# Shaping a minibinder against an RCK domain

A single arginine sits on a strand of this binding site, in the company of serine, histidine and several hydrophobic side chains. The target is the RCK C-terminal domain of the putative transport protein NT01EI_3867 from Edwardsiella ictaluri, and the binder is a helical protein of 67 residues.

Target sequence: RDFDSRNGHSHELLQTMNIMVRNPNLSGLSIQEVPILNSDTIVCSRLKRGDFLMVPLPTTQIESGDLLHLVGQKQELENARLVIGE

Starting binder: SEEEELKIRFAFDEKKMKIFIELIKQHPDDEDNKEQARDLFDRFEELQKKMPGIDSSAFYELKSLLQ

Computed backbone of the complex, before any changes:
Amino acid sequence: RDFDSRNGHSHELLQTMNIMVRNPNLSGLSIQEVPILNSDTIVCSRLKRGDFLMVPLPTTQIESGDLLHLVGQKQELENARLVIGE
Amino acid sequence: SEEEELKIRFAFDEKKMKIFIELIKQHPDDEDNKEQARDLFDRFEELQKKMPGIDSSAFYELKSLLQ
């Protein structure tokens, strides 16, 4: 029944999304402390803070107004937008 | 504690490289993805200098994709 053990096409498609941190409850937390940013299916590849652009470390703290560049599957990215932004 | 921090960074960056390998393969015409991958590649290269002898197949596969 599961010749397609993975439903690979829709399950493996990766996209990118830029999400601004608008949830004040996340301010001051590190990347590794936020579950939606520390999963096997989403990675944060860049963080932009004003004029600074960086590749974040697991200990990098998030602030309101940060622009996070995320890579992951579409549904996971949409869930992340709801938690991080609005 | 220094060695533990470097191991955590290694696992974190290796996971990112694996994801970017798949992203680039799925979207080969997207230059923005390759540009971001280059920054990650450079970060991992610096990490390898601090941890000689550490190796990752993801690093070499990403290197091939960026050439």
């Amino acid at each position: 029944r599961d010749f397609d053990s993975r439903n690979g096409h829709s399950h493996e498609l990766l996209q990118t999304m830029n999400i601004m941190v608008r949830n004040p409850n996340l301010s001051g937390l590190s990347i590794q402390e936020v579950p939606i940013l520390n999963s096997d299916t989403i990675v944060c590849s860049r963080l932009k803070r004003g004029d600074f652009l960086m590749v974040p470390l697991p200990t990098t703290q998030i602030e309101s107004g940060d622009l996070l560049h995320l890579v992951g599957q579409k549904q996971e990215l949409e869930n992340a937008r709801l938690v991080i932004g609005e | 504690s220094e060695e533990e921090e470097l191991k955590i960074r290694f696992a974190f960056d290796e996971k990112k490289m694996k994801i970017f390998i798949e992203l680039i393969k799925q979207h080969p015409d997207d230059e923005d993805n390759k540009e971001q991958a280059r920054d990650l590649f450079d970060r991992f290269e610096e990490l390898q200098k601090k941890m000689p002898g550490i190796d990752s197949s993801a690093f070499y596969e990403l290197k091939s994709l960026l050439q």

All structures and binding outcomes here come from computation, not from measurement. Each design makes substitutions in the parent, the best binder so far.

## Over the target's strands

Q: Binder R9 grazes target L57, and binder F20 rests on target S45 and V71. What do R9D and F20Y, both in helix 1, do together?

A: They are expected to enhance affinity, and this design becomes the parent. Y20 keeps the ring's contacts and hydrogen-bonds to target S45, replacing binder Q36 in that role, while D9 stays peripheral. The new hydroxyl is a plausible cause, though neither substitution is tested alone.

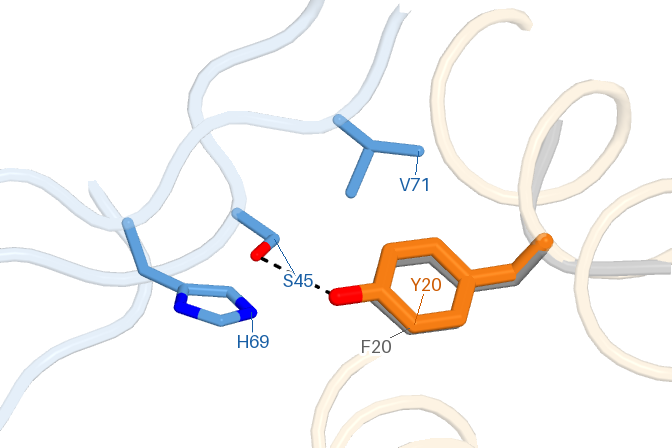
F20Y beside target S45, H69 and V71, with the old side chain gray, the new one orange and target residues blue. Only one of the repeated predictions is pictured each time, with dashes for its possible hydrogen bonds; the description keeps to bonds found in a majority of the models.

Q: Binder Y20 now lies against target V71 and bonds to S45. What follows from Y20I?

A: Reduced affinity is expected. Isoleucine hardly reaches either residue, and binder R43 loses its hydrogen bonds to the target backbone. A short, branched side chain probably cannot span the gap that a ring fills.

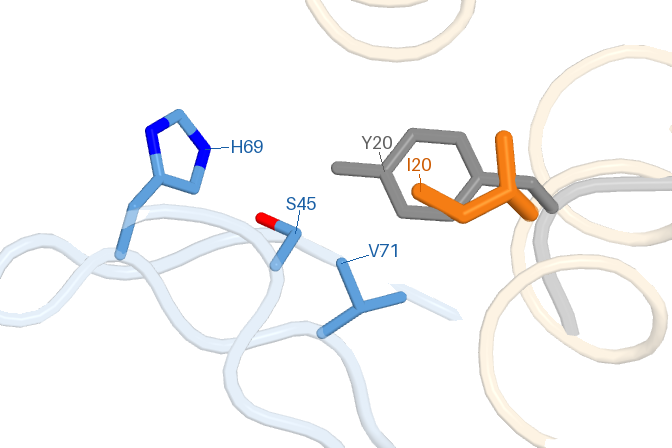
Y20I with target S45, H69 and V71.

## Helix 2 and the target's V55–P58 loop

Q: Binder D39 forms a salt bridge with target R46. Binder R43 hydrogen-bonds to the backbone of target V55 and P56 and leans on V55 and L57. How do D39Y and R43Y fare?

A: The pair is expected to reduce affinity greatly. Both tyrosines touch target V55, and Y39 also meets R46, but the salt bridge and backbone bonds are gone. Ring packing seems a poor exchange for these polar links.

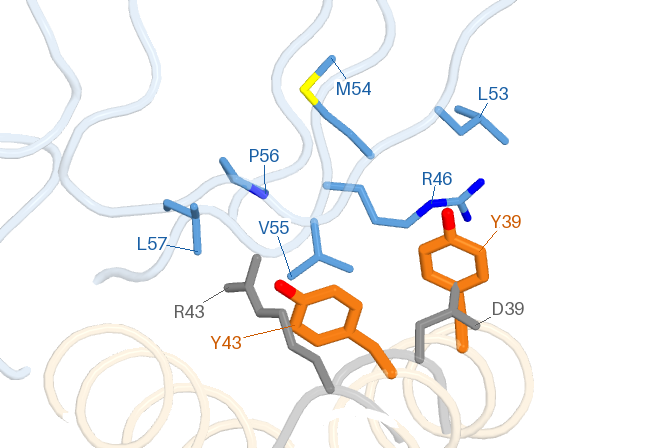
R43Y and D39Y near target R46, V55, P56 and L57.

Q: Binder I8 touches target P58, and binder I19 covers target L14, V43 and V71. What if I8W and I19N join D39Q and R43W, which alter those same polar links?

A: A large reduction in affinity is expected. No reliable pose emerges, so new contacts cannot be assigned. Lost charges, added bulk and a polar group over a hydrophobic patch could each contribute.

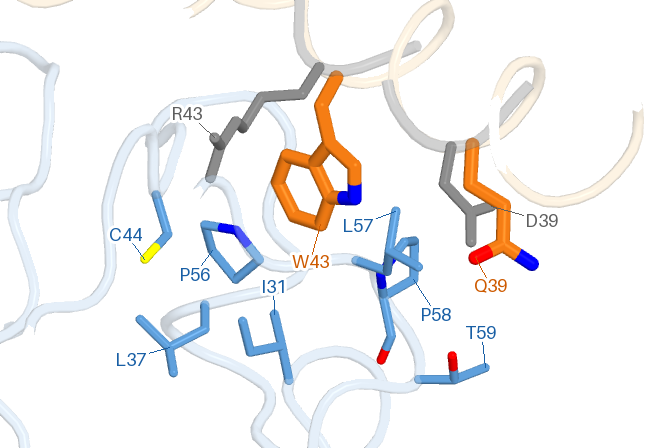
R43W and D39Q, with the parent overlaid on the new pose, near target I31, C44 and P56 to T59.

Q: Binder F12 nestles against target I31, L57 and P58, near the loop backbone held by binder R43. What comes of F12G with R43T?

A: This design is expected to reduce affinity. G12 only skims target P58, and T43 touches V55 without bonding to the backbone. Both substitutions shorten the binder's reach toward the loop, so either could be responsible.

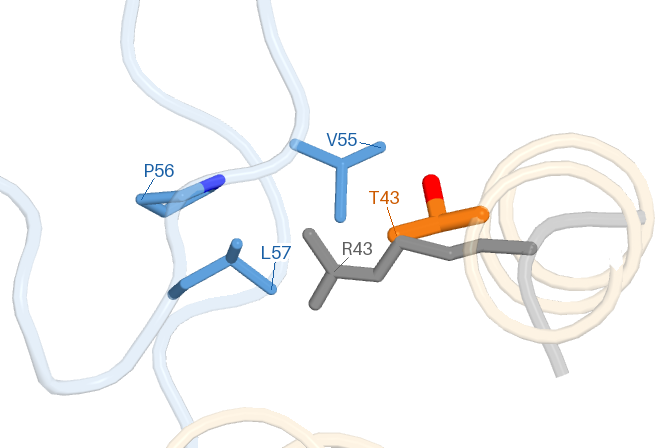
R43T with target V55, P56 and L57.

## Around target L14

Q: Binder E22 makes only glancing contact with target L14. Does E22S matter?

A: Predicted affinity is essentially unchanged, and the parent stays. Serine gains a hydrogen bond to target H11, which may be worth little at the rim, where water competes for it.

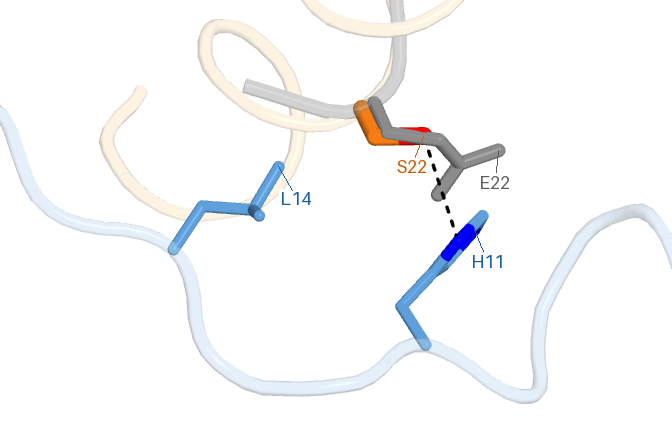
E22S with target H11 and L14.

Q: Binder F12 and R43 contact the loop around target L57, while binder I19 and Y20 share target V71. What is the effect of F12M, I19V, Y20N and R43N?

A: Together they are expected to reduce affinity sharply. M12 retains only target P58, V19 loses L14, N20 scarcely reaches the strands, and N43 makes no backbone bonds. The interface thins at all four positions, so none can be singled out.

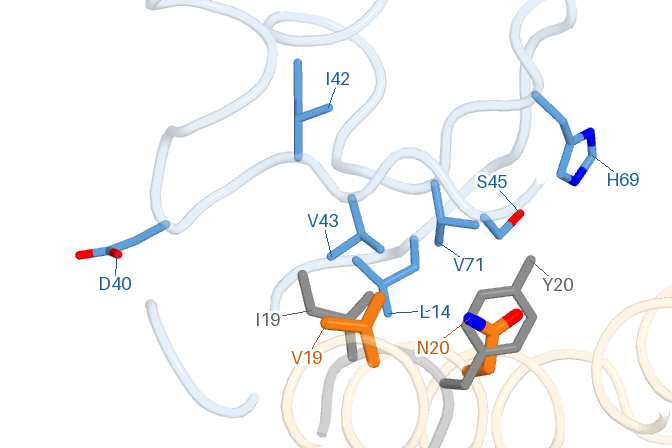
I19V and Y20N near target L14, V43, S45 and V71.

Q: Binder Q26 hydrogen-bonds to the backbone of target E12 and L14 and lies along L13 and L14. What does Q26V do?

A: This one substitution is expected to reduce affinity severely. The complex cannot be placed with confidence. Valine has neither the length nor the amide of glutamine, which suggests that the backbone bonds anchor this end of helix 1.

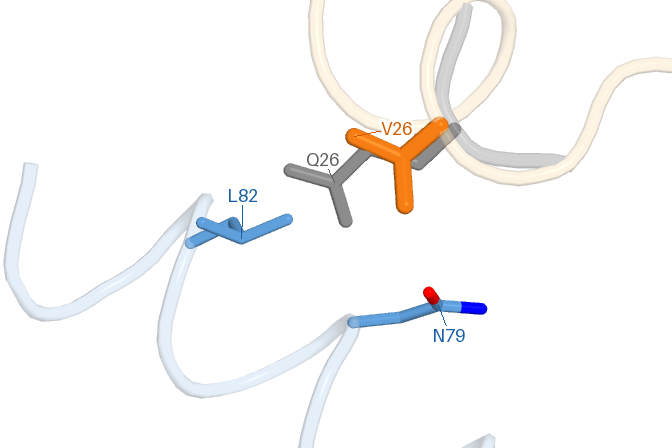
Q26V, with the parent overlaid on the new pose, near target N79 and L82.

Q: Binder I19 sits on target L14, V43 and V71. How does I19F compare?

A: Enhanced affinity is expected, and I19F is carried forward. The ring keeps those partners and adds target T41 and I42, although binder K16 loses a bond to the backbone of target C44. A broad aromatic face probably covers this largely hydrophobic patch more fully.

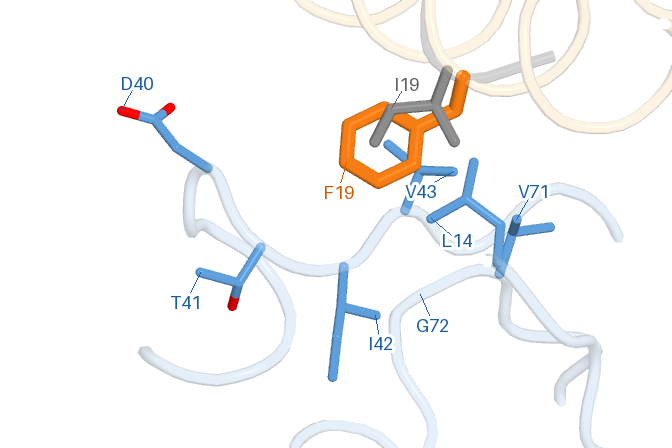
I19F among target L14, T41, I42, V43 and V71.

## Away from the contact surface

Q: Binder S56 lies in a loop and has no lasting contact with the target. What about S56A?

A: No appreciable change in affinity is expected, so the parent is kept. Alanine also stays clear of the target. The salt bridge from binder K15 to target D40 disappears, apparently at little cost.

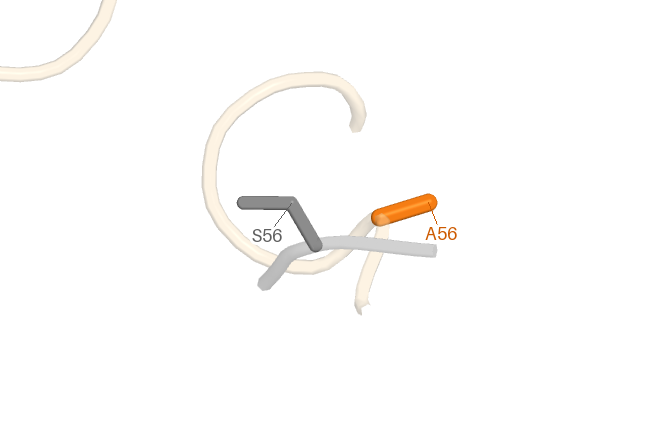
S56A, with no target residue near enough to draw.

## Between the target's V55–P58 loop and its strands

Q: The ring of binder F12 meets target I31, L57 and P58. What happens with F12L?

A: It is expected to reduce affinity greatly. With no dependable pose, contacts cannot explain the result, but leucine may fill too little of the space for this parent.

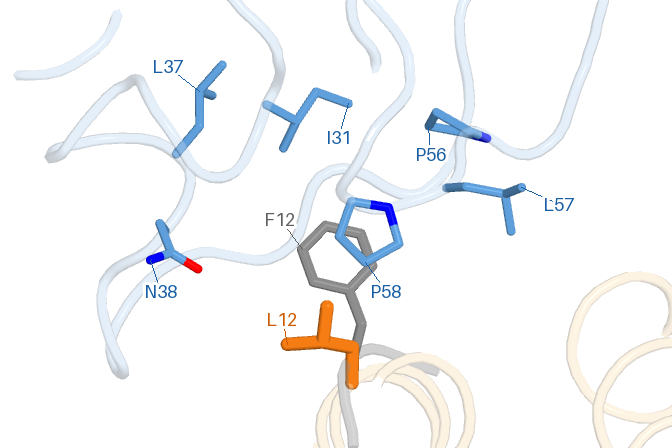
F12L near target I31, L37, L57 and P58.

Q: Binder D9 just brushes target L57 and P58. What does D9V bring?

A: Expected affinity stays about level, and D9 remains. Valine does settle against both residues, but this extra packing at the edge seems to add little.

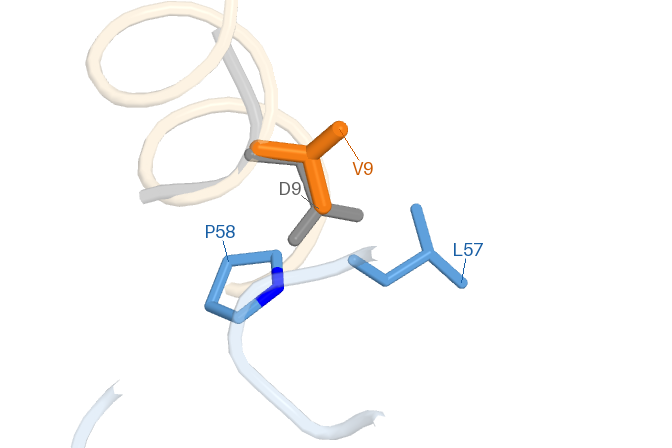
D9V with target L57 and P58.

Q: Binder L40 touches target V55, and binder F12 still spans target I31, L57 and P58. What if F12L is paired with L40I?

A: A steep reduction in affinity is expected. I40 keeps target V55, but L12 holds only P58, and binder F19 loses target L14. Since F12L alone fares similarly in this parent, it is the likely cause.

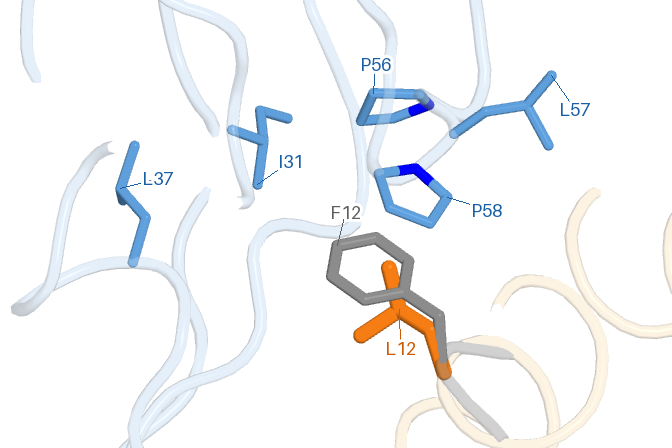
F12L with target I31, P56, L57 and P58.

Q: Binder K16 touches target V43 and bonds to the P56 backbone, while binder H27 bonds to the backbone of target L14. Binder L40 meets target V55, and binder S56 has no steady partner. How do K16M, H27R, L40I and S56A fare?

A: They are expected to enhance affinity slightly, and all four enter the parent. M16 lies across target V43, S45 and V55, I40 keeps V55, and neither R27 nor A56 engages the target consistently. Methionine may suit a valine-lined spot better than a charged lysine does, but its share is not isolated.

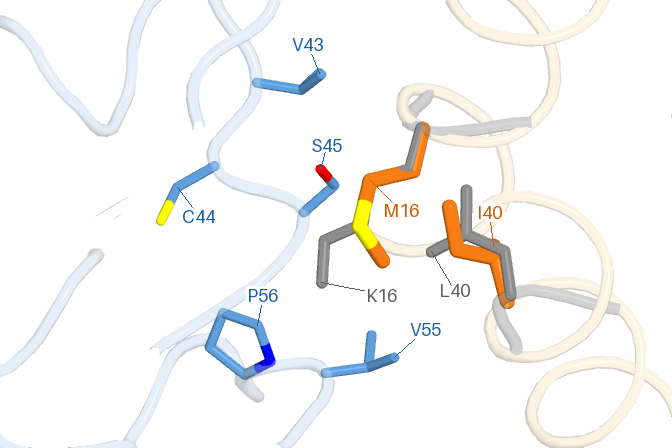
K16M and L40I near target V43, S45, V55 and P56.

Q: In this parent, binder F12 again contacts target I31, L57 and P58. What does F12L do here?

A: Affinity is expected to be about the same, and the parent keeps F12. Leucine now holds target L57 and P58, and binder D9 closes in on both. The cost of losing the ring appears to depend on the surroundings, perhaps including the packing of binder M16.

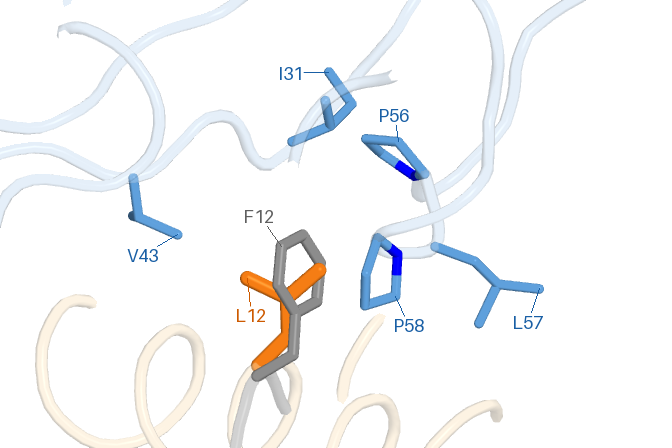
F12L beside target I31, V43, L57 and P58.

## The whole interface

The best design carries R9D, K16M, I19F, F20Y, H27R, L40I and S56A, which together are expected to enhance affinity greatly over the start.

Final binder: SEEEELKIDFAFDEKMMKFYIELIKQRPDDEDNKEQARDIFDRFEELQKKMPGIDASAFYELKSLLQ

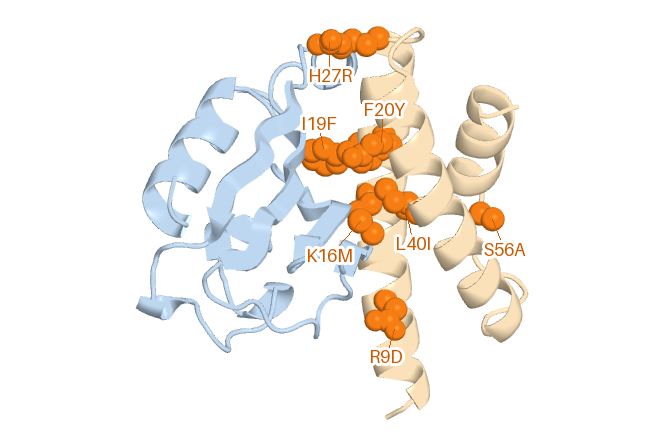
The final complex, with the target pale blue, the binder pale orange and side chains that differ from the start as orange spheres.

The predictions favor a hydrophobic face on binder helix 1. It has phenylalanine at 19 over target L14, V43 and V71, tyrosine at 20 bonding to target S45, and, more tentatively, methionine at 16. Phenylalanine is the safest choice at 12, against target I31, L57 and P58, since leucine matches it in only one parent.

Around that face, they favor polar side chains with specific partners: binder Q26 for the backbone of target E12 and L14, binder R43 for that of target V55 and P56, and binder D39 opposite target R46. The case for D39 and R43 rests on combined substitutions.

The modelled outcomes argue against shrinking the central aromatic residues or trading these polar links for packing alone. Extra contacts at the rim, from binder positions 9 and 22, offer little predicted gain.